Q: The target is a mitochondrial import inner membrane translocase subunit from Flustrina.

Target sequence: MDHATQFRDLMMMYNKITENCFNSCVYDMNQRKLNNSEAMCTHNCFWKHLQSNNRLMIIFSELQAKKQENSLREQEIQMQKIVASQNQSEPSPT

Starting binder: PSSEELLEIAKDKFFEVALLIARLLIDYIDDDDDDDEEKEEIIFAMGSFALSNPKAIKRAFKKKKKKNN

The two are predicted to dock like this:
């Protein structure tokens, strides 16, 4: 599995987990920030999805093995390119 | 709260969820010897990617709005 395919799969699963955890954990529509209960629920929801998703576990194992080969840096660059193209420009915090 | 206000609250909370999950993913993959500013940029970029998928936000908002009607 090449890096571009692996990263695309990771981001698709990340979006899926985000949507599922939002639906399961967010209930307080009276404030714009997560309360402690919602944050803890989201944390637990993430771990449940991560542990039950074999494809994510394979991707994480491959990323950890490639960490010695600077593979994380390549994924960071690719992710920034995707976000930049979707948002037209990435704000540069200083 | 109005329907427009509920949508904005849902967007803000969705972004907060996306950032929390992104942080958990990046901390799990990366052993934190790297630049903390670089990690924060990646986390923000991941959350912005999730927020650019408006179908997911609309779907979640419709489910919560349906219970109020």
């Amino acid at each position: 599995m090449d890096h571009a395919t692996q990263f695309r799969d990771l981001m698709m699963m990340y979006n899926k987990i985000t949507e599922n955890c939002f639906n399961s954990c967010v209930y307080d529509m009276n404030q714009r920030k997560l309360n402690n209960s919602e944050a803890m629920c989201t944390h637990n929801c993430f771990w449940k999805h991560l542990q039950s998703n074999n494809r994510l576990m394979i991707i994480f194992s491959e990323l950890q093995a490639k960490k010695q080969e600077n593979s994380l840096r390549e994924q960071e660059i690719q992710m920034q390119k995707i976000v930049a193209s979707q948002n037209q420009s990435e704000p540069s915090p200083t | 709260p109005s329907s427009e206000e509920l949508l904005e609250i849902a967007k803000d909370k969705f972004f907060e969820v996306a950032l929390l999950i992104a942080r958990l993913l990046i901390d799990y993959i990366d052993d934190d010897d790297d630049d903390d500013e670089e990690k924060e940029e990646i986390i923000f970029a991941m959350g912005s990617f999730a927020l650019s998928n408006p179908k997911a936000i609309k779907r979640a908002f419709k489910k919560k709005k349906k219970k109020n009607n």

A: None of these binders has been made or tested; all structures and binding effects are predictions.

Q: What happens to affinity when Y28H is introduced into the binder?

A: Predicted affinity holds steady. On the binder's first helix, tyrosine lies against target W47 and F60. The smaller histidine keeps only W47, apparently at little cost. The starting design stays.

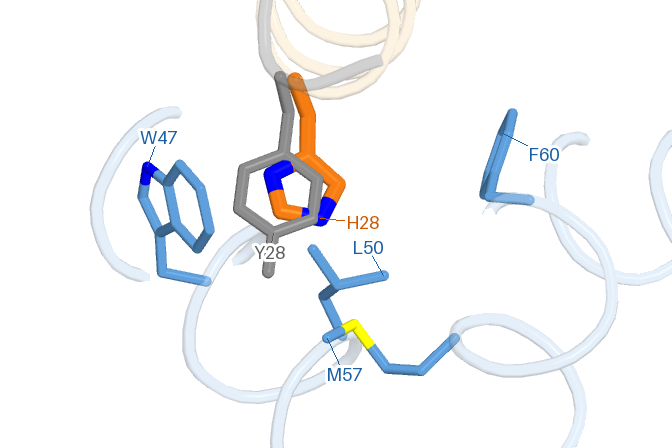
Y28H beside target W47, L50, M57 and F60, with the old side chain gray, the new one orange and target residues blue. Throughout, dashed lines are the polar contacts of just the one model drawn; the discussion ignores those that don't recur across predictions.

Q: Does P1M hurt binding?

A: No, modelled binding is essentially unchanged. Either residue at the binder's N-terminus only grazes target M29 and N30. The edit is dropped.

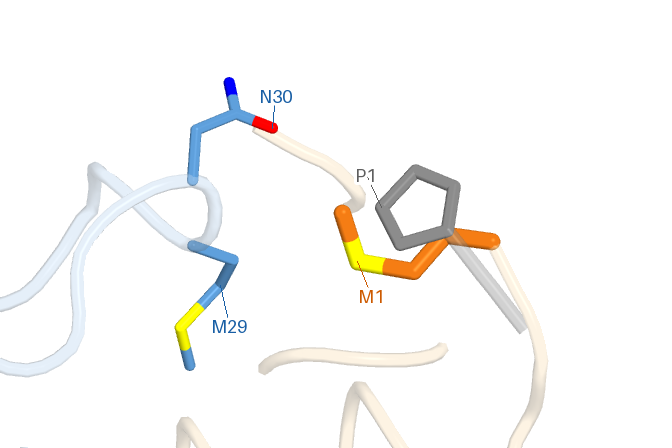
P1M near target M29 and N30.

Q: Does D12S/F14Y impair binding?

A: No, it improves predicted binding and becomes the best design so far. In the first helix, serine trades aspartate's salt bridge with target R32 for a hydrogen bond to that residue's backbone. Tyrosine keeps phenylalanine's contacts with target T18, E19 and F22. The backbone bond may help, but neither edit can be credited alone.

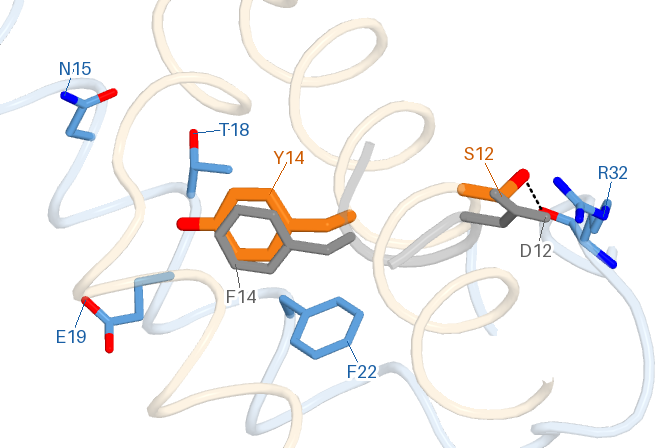
D12S/F14Y with target N15, T18, E19, F22 and R32.

Q: With those carried forward, what does A45K do to affinity?

A: Computed affinity stays level. This second-helix alanine just brushes target M79 and V83, and lysine finds no lasting partner. It is not kept.

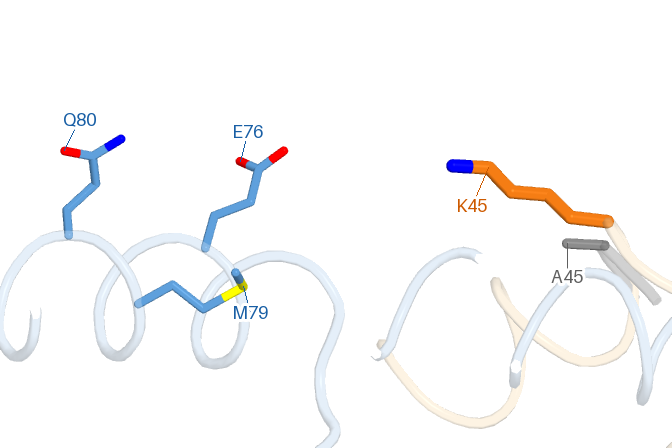
A45K near target E76, M79 and Q80.

Q: Does K13A/A18E hurt binding?

A: Yes, predicted binding suffers badly, and both are discarded. Binder K13 lies along a target loop, hydrogen-bonding to the backbone of D28 and K33 and forming a salt bridge with E38. Alanine gives all that up. Meanwhile, glutamate at 18 presses a charge against target T18, and binder I21 loses contact with target T18 and C21. Either edit could be costly.

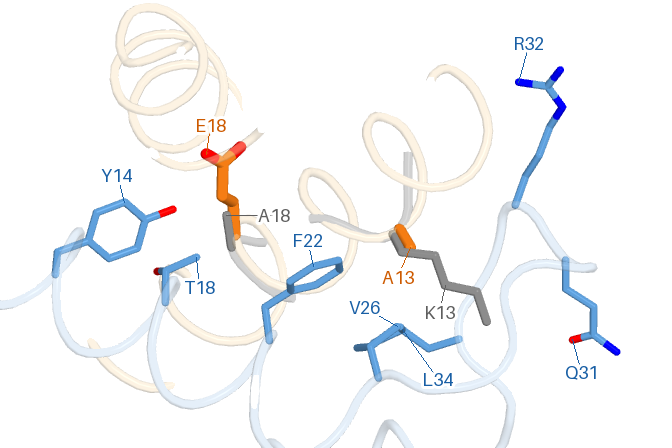
K13A/A18E among target Y14, T18, F22, V26, Q31, R32 and L34.

Q: Is binding impaired by L19M/L25M?

A: No, it is left intact in the prediction. Binder position 19 hardly reaches target Y14 either way. Methionine at 25 keeps leucine's contacts with target L10, F46 and F60 and adds Y14, so this greasy patch seems to accept either. Neither edit is retained.

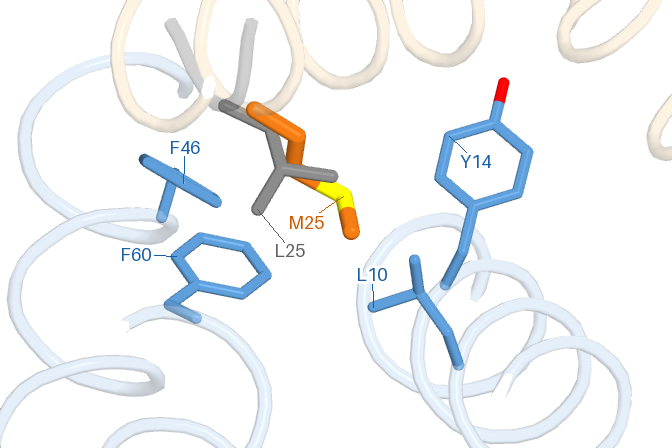
L25M against target L10, Y14, F46 and F60.

Q: How does affinity respond to V17P/A60Q?

A: Predicted affinity falls, so the pair is dropped. Proline keeps valine's contact with target L34 but swaps F22 for V26, and binder S12 loses its bond to target R32. Glutamine, on the third helix, adds a hydrogen bond to target E19. Proline may distort the first helix, though its effect is not isolated.

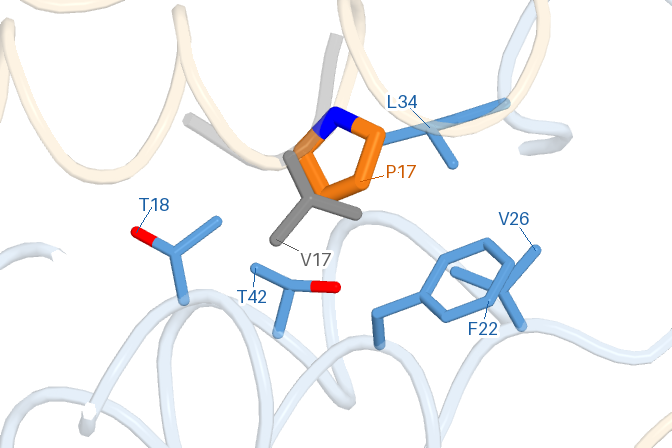
V17P with target T18, F22, V26, L34 and T42.

Q: Does I21A hurt binding?

A: Yes, it weakens modelled binding and is rejected. Isoleucine nestles among target Y14, I17, T18, C21, T42 and F46. Alanine reaches only Y14 and F46, probably leaving a largely hydrophobic pocket underfilled.

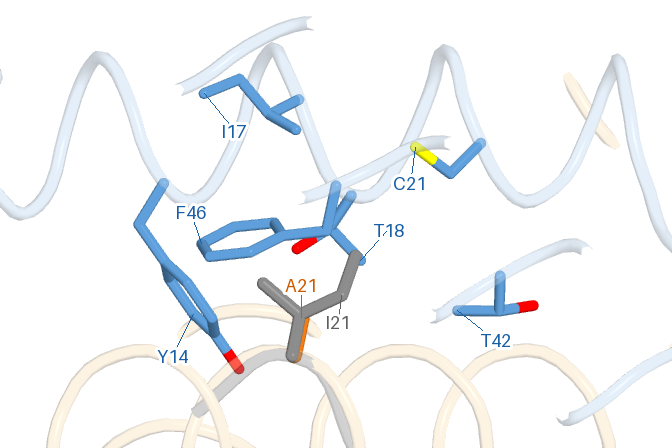
I21A among target Y14, I17, T18, C21, T42 and F46.

Q: Does Y28V/S48F impair binding?

A: No, computed binding is about the same. Valine keeps tyrosine's contacts with target W47 and F60 and adds F46, though the backbone bond to target Q64 goes. Binder position 48 has no stable contact either way. An aromatic ring at 28 seems optional, but neither edit is adopted.

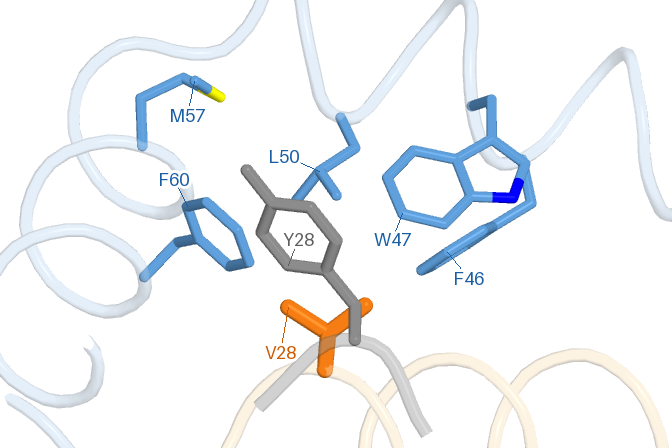
Y28V beside target F46, W47, L50, M57 and F60.

Q: What happens to affinity with A10W/A45S?

A: It is predicted to fall, and both are dropped. Alanine at 10 skims target F22 and M29, while tryptophan rests on F22. However, binder K13 loses target L34, and binder E16 loses target K33. Serine at 45 makes no lasting contact. The bulky ring may disturb binding along the target loop, but the edits are not separated.

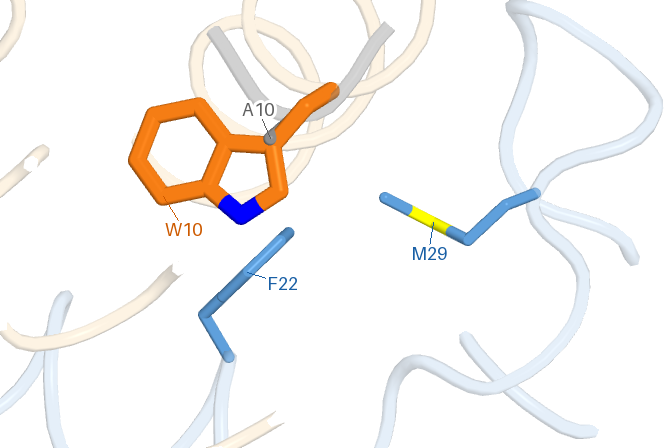
A10W near target F22 and M29.

Q: Does I9F hurt binding?

A: Yes, predicted binding weakens, so isoleucine stays. It touches target M29, while phenylalanine also reaches N30 and R32. Further along the helix, binder L25 loses target L10. These contacts offer no clear explanation, but touching more residues is no guarantee of improvement.

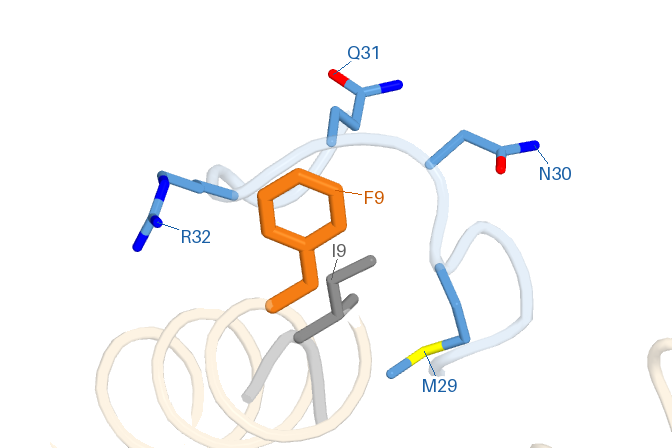
I9F beside target M29, N30, Q31 and R32.

Q: Is binding impaired by A50G/K64E?

A: Yes, in the model, and the pair is discarded. Glycine loosens the second helix's contact with target Y14. On the third helix, lysine touches target F22, V26 and M29 and bonds to the backbone of N23 and V26; glutamate keeps only M29. Its carboxylate cannot donate hydrogen bonds to backbone carbonyls, which may explain part of the loss.

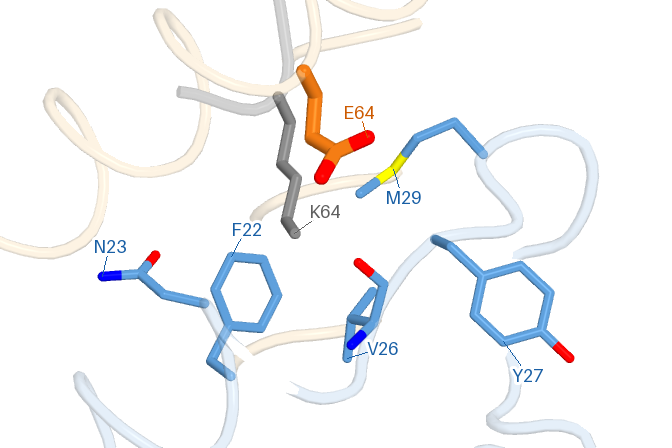
K64E near target F22, N23, V26, Y27 and M29.

Q: What does A18L do to affinity?

A: Computed affinity falls, so alanine stays. Leucine keeps the backbone hydrogen bond to target Y14 and adds packing against Y14 and T18, but binder V17 loses target F22 and binder L25 loses target L10. The larger side chain probably shifts the helix out of its close fit.

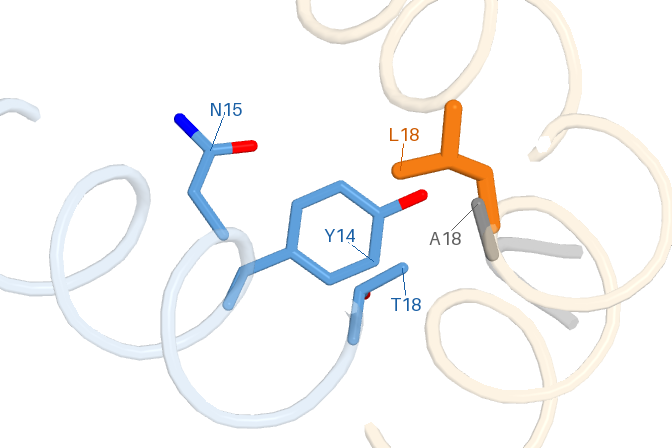
A18L beside target Y14, N15 and T18.

Q: Does D30G/K64Q hurt binding?

A: No, predicted binding barely changes, and neither edit is kept. Glycine removes a binder loop's salt bridge with target K67. Glutamine retains lysine's contacts with target F22 and M29 and its bond to the V26 backbone, though not to N23. Unlike glutamate, it can donate hydrogen bonds, which may be why it is tolerated.

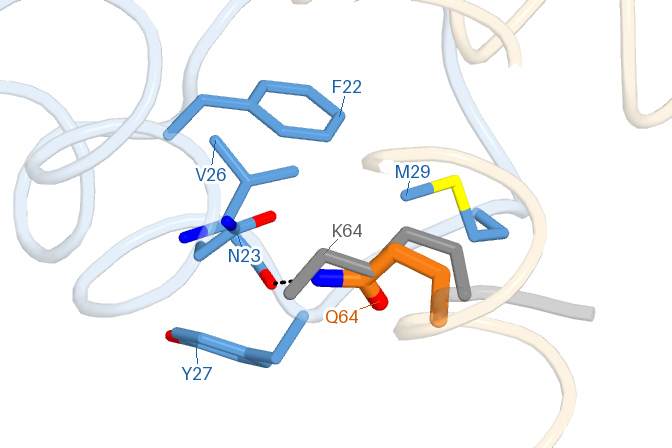
K64Q near target F22, N23, V26, Y27 and M29.

Q: Does L24I impair binding?

A: No, modelled binding is left intact. Both isomers lie against target H43 and F46. Isoleucine adds W47, while binder L25 loses target L10. With no net gain, leucine stays.

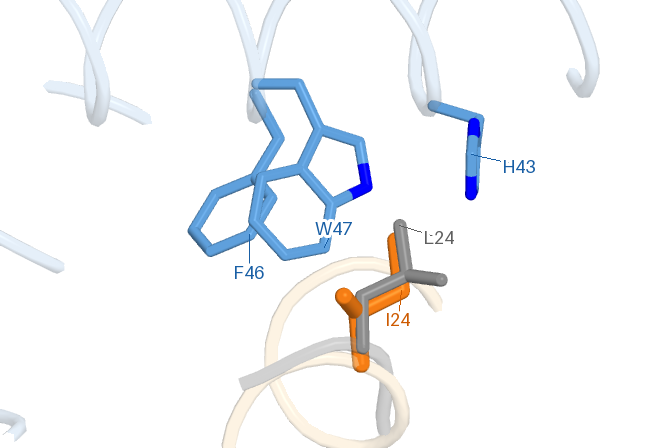
L24I against target H43, F46 and W47.

Q: How does affinity respond to I29L/F49D?

A: Predicted affinity falls, and both are dropped. Leucine keeps isoleucine's contacts with target F60 and L63 and adds L10. On the second helix, phenylalanine covers target M11, N15, M79, I82 and V83, whereas aspartate only grazes M11 and N15. Putting a short, charged residue by this mostly greasy surface is the likelier cause.

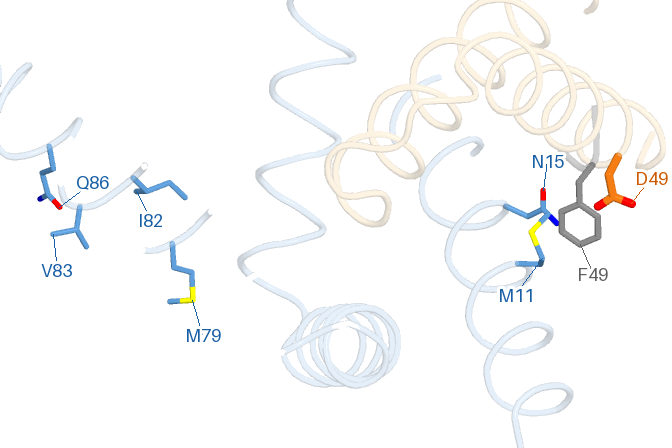
F49D with target M11, N15, M79, I82, V83 and Q86.

Q: Does A10V hurt binding?

A: No, it helps predicted binding, and this becomes the best design so far. Valine settles against target F22, which alanine only skimmed, and binder I9 gains target Q31, although binder K64 loses its bond to target N23. A modest hydrophobic side chain seems to fill the gap, where tryptophan may have been too large.

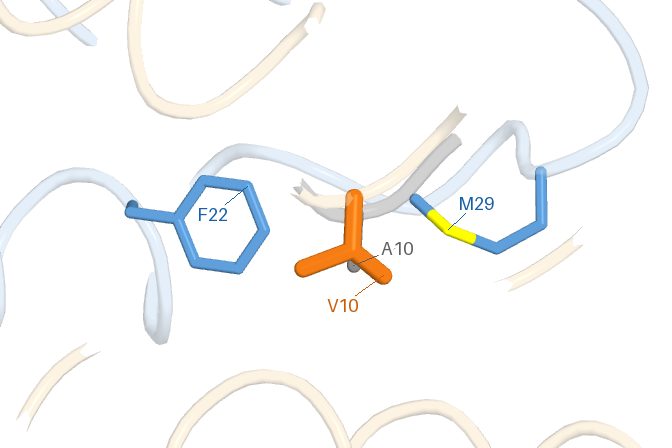
A10V near target F22 and M29.

Q: With V10 carried forward, does A18W/I29T impair binding?

A: Yes, computed binding is severely impaired, and both are rejected. Tryptophan touches target Y14, N15 and T18 and adds a hydrogen bond to Y14, but binder M46 loses its own bond to Y14 and binder A50 loses contact with it. Threonine keeps target F60 and L63 but lets go of Q64. Crowding at 18 would fit the leucine and glutamate variants too, although threonine may contribute.

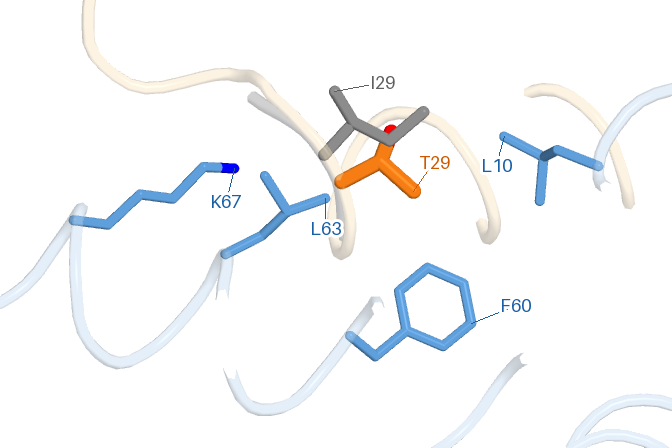
I29T near target L10, F60, L63 and K67, with the old binder overlaid on the new pose.

Q: Which design is best overall?

A: The one carrying A10V/D12S/F14Y. Its predicted binding is far better than the starting design's, and its modelled interface is a confident one.

Final binder: PSSEELLEIVKSKYFEVALLIARLLIDYIDDDDDDDEEKEEIIFAMGSFALSNPKAIKRAFKKKKKKNN

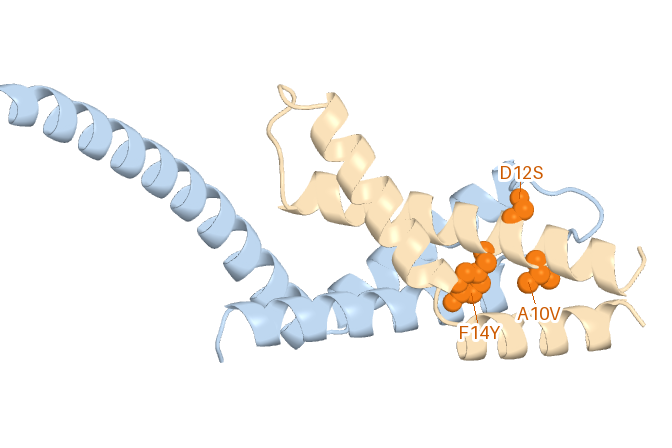
The final complex, with the target pale blue, the binder pale orange and side chains that differ from the start as orange spheres.

Q: What does this target want from a binder?

A: The predictions favor a long first helix with closely fitted hydrophobic side chains: valine at 10 and 17 against target F22, isoleucine filling the pocket at 21, and leucine or similar at 24 and 25 around target F46. Position 18 does best as alanine, close to target Y14. The second helix contributes M46, F49 and A50 around target M11, Y14 and N15.

They also favor hydrogen-bond donors facing the target's backbone: lysine at 13, which also pairs with target E38, lysine or glutamine at 64, and serine at 12, whose benefit appears only together with tyrosine at 14. Binder positions 1, 28 and 45 tolerate some change.

They argue against shrinking I21, enlarging A18 or placing phenylalanine at 9. On the less certain evidence of paired edits, they also disfavor removing K13, tryptophan at 10, proline at 17, and acidic residues at 49 or 64.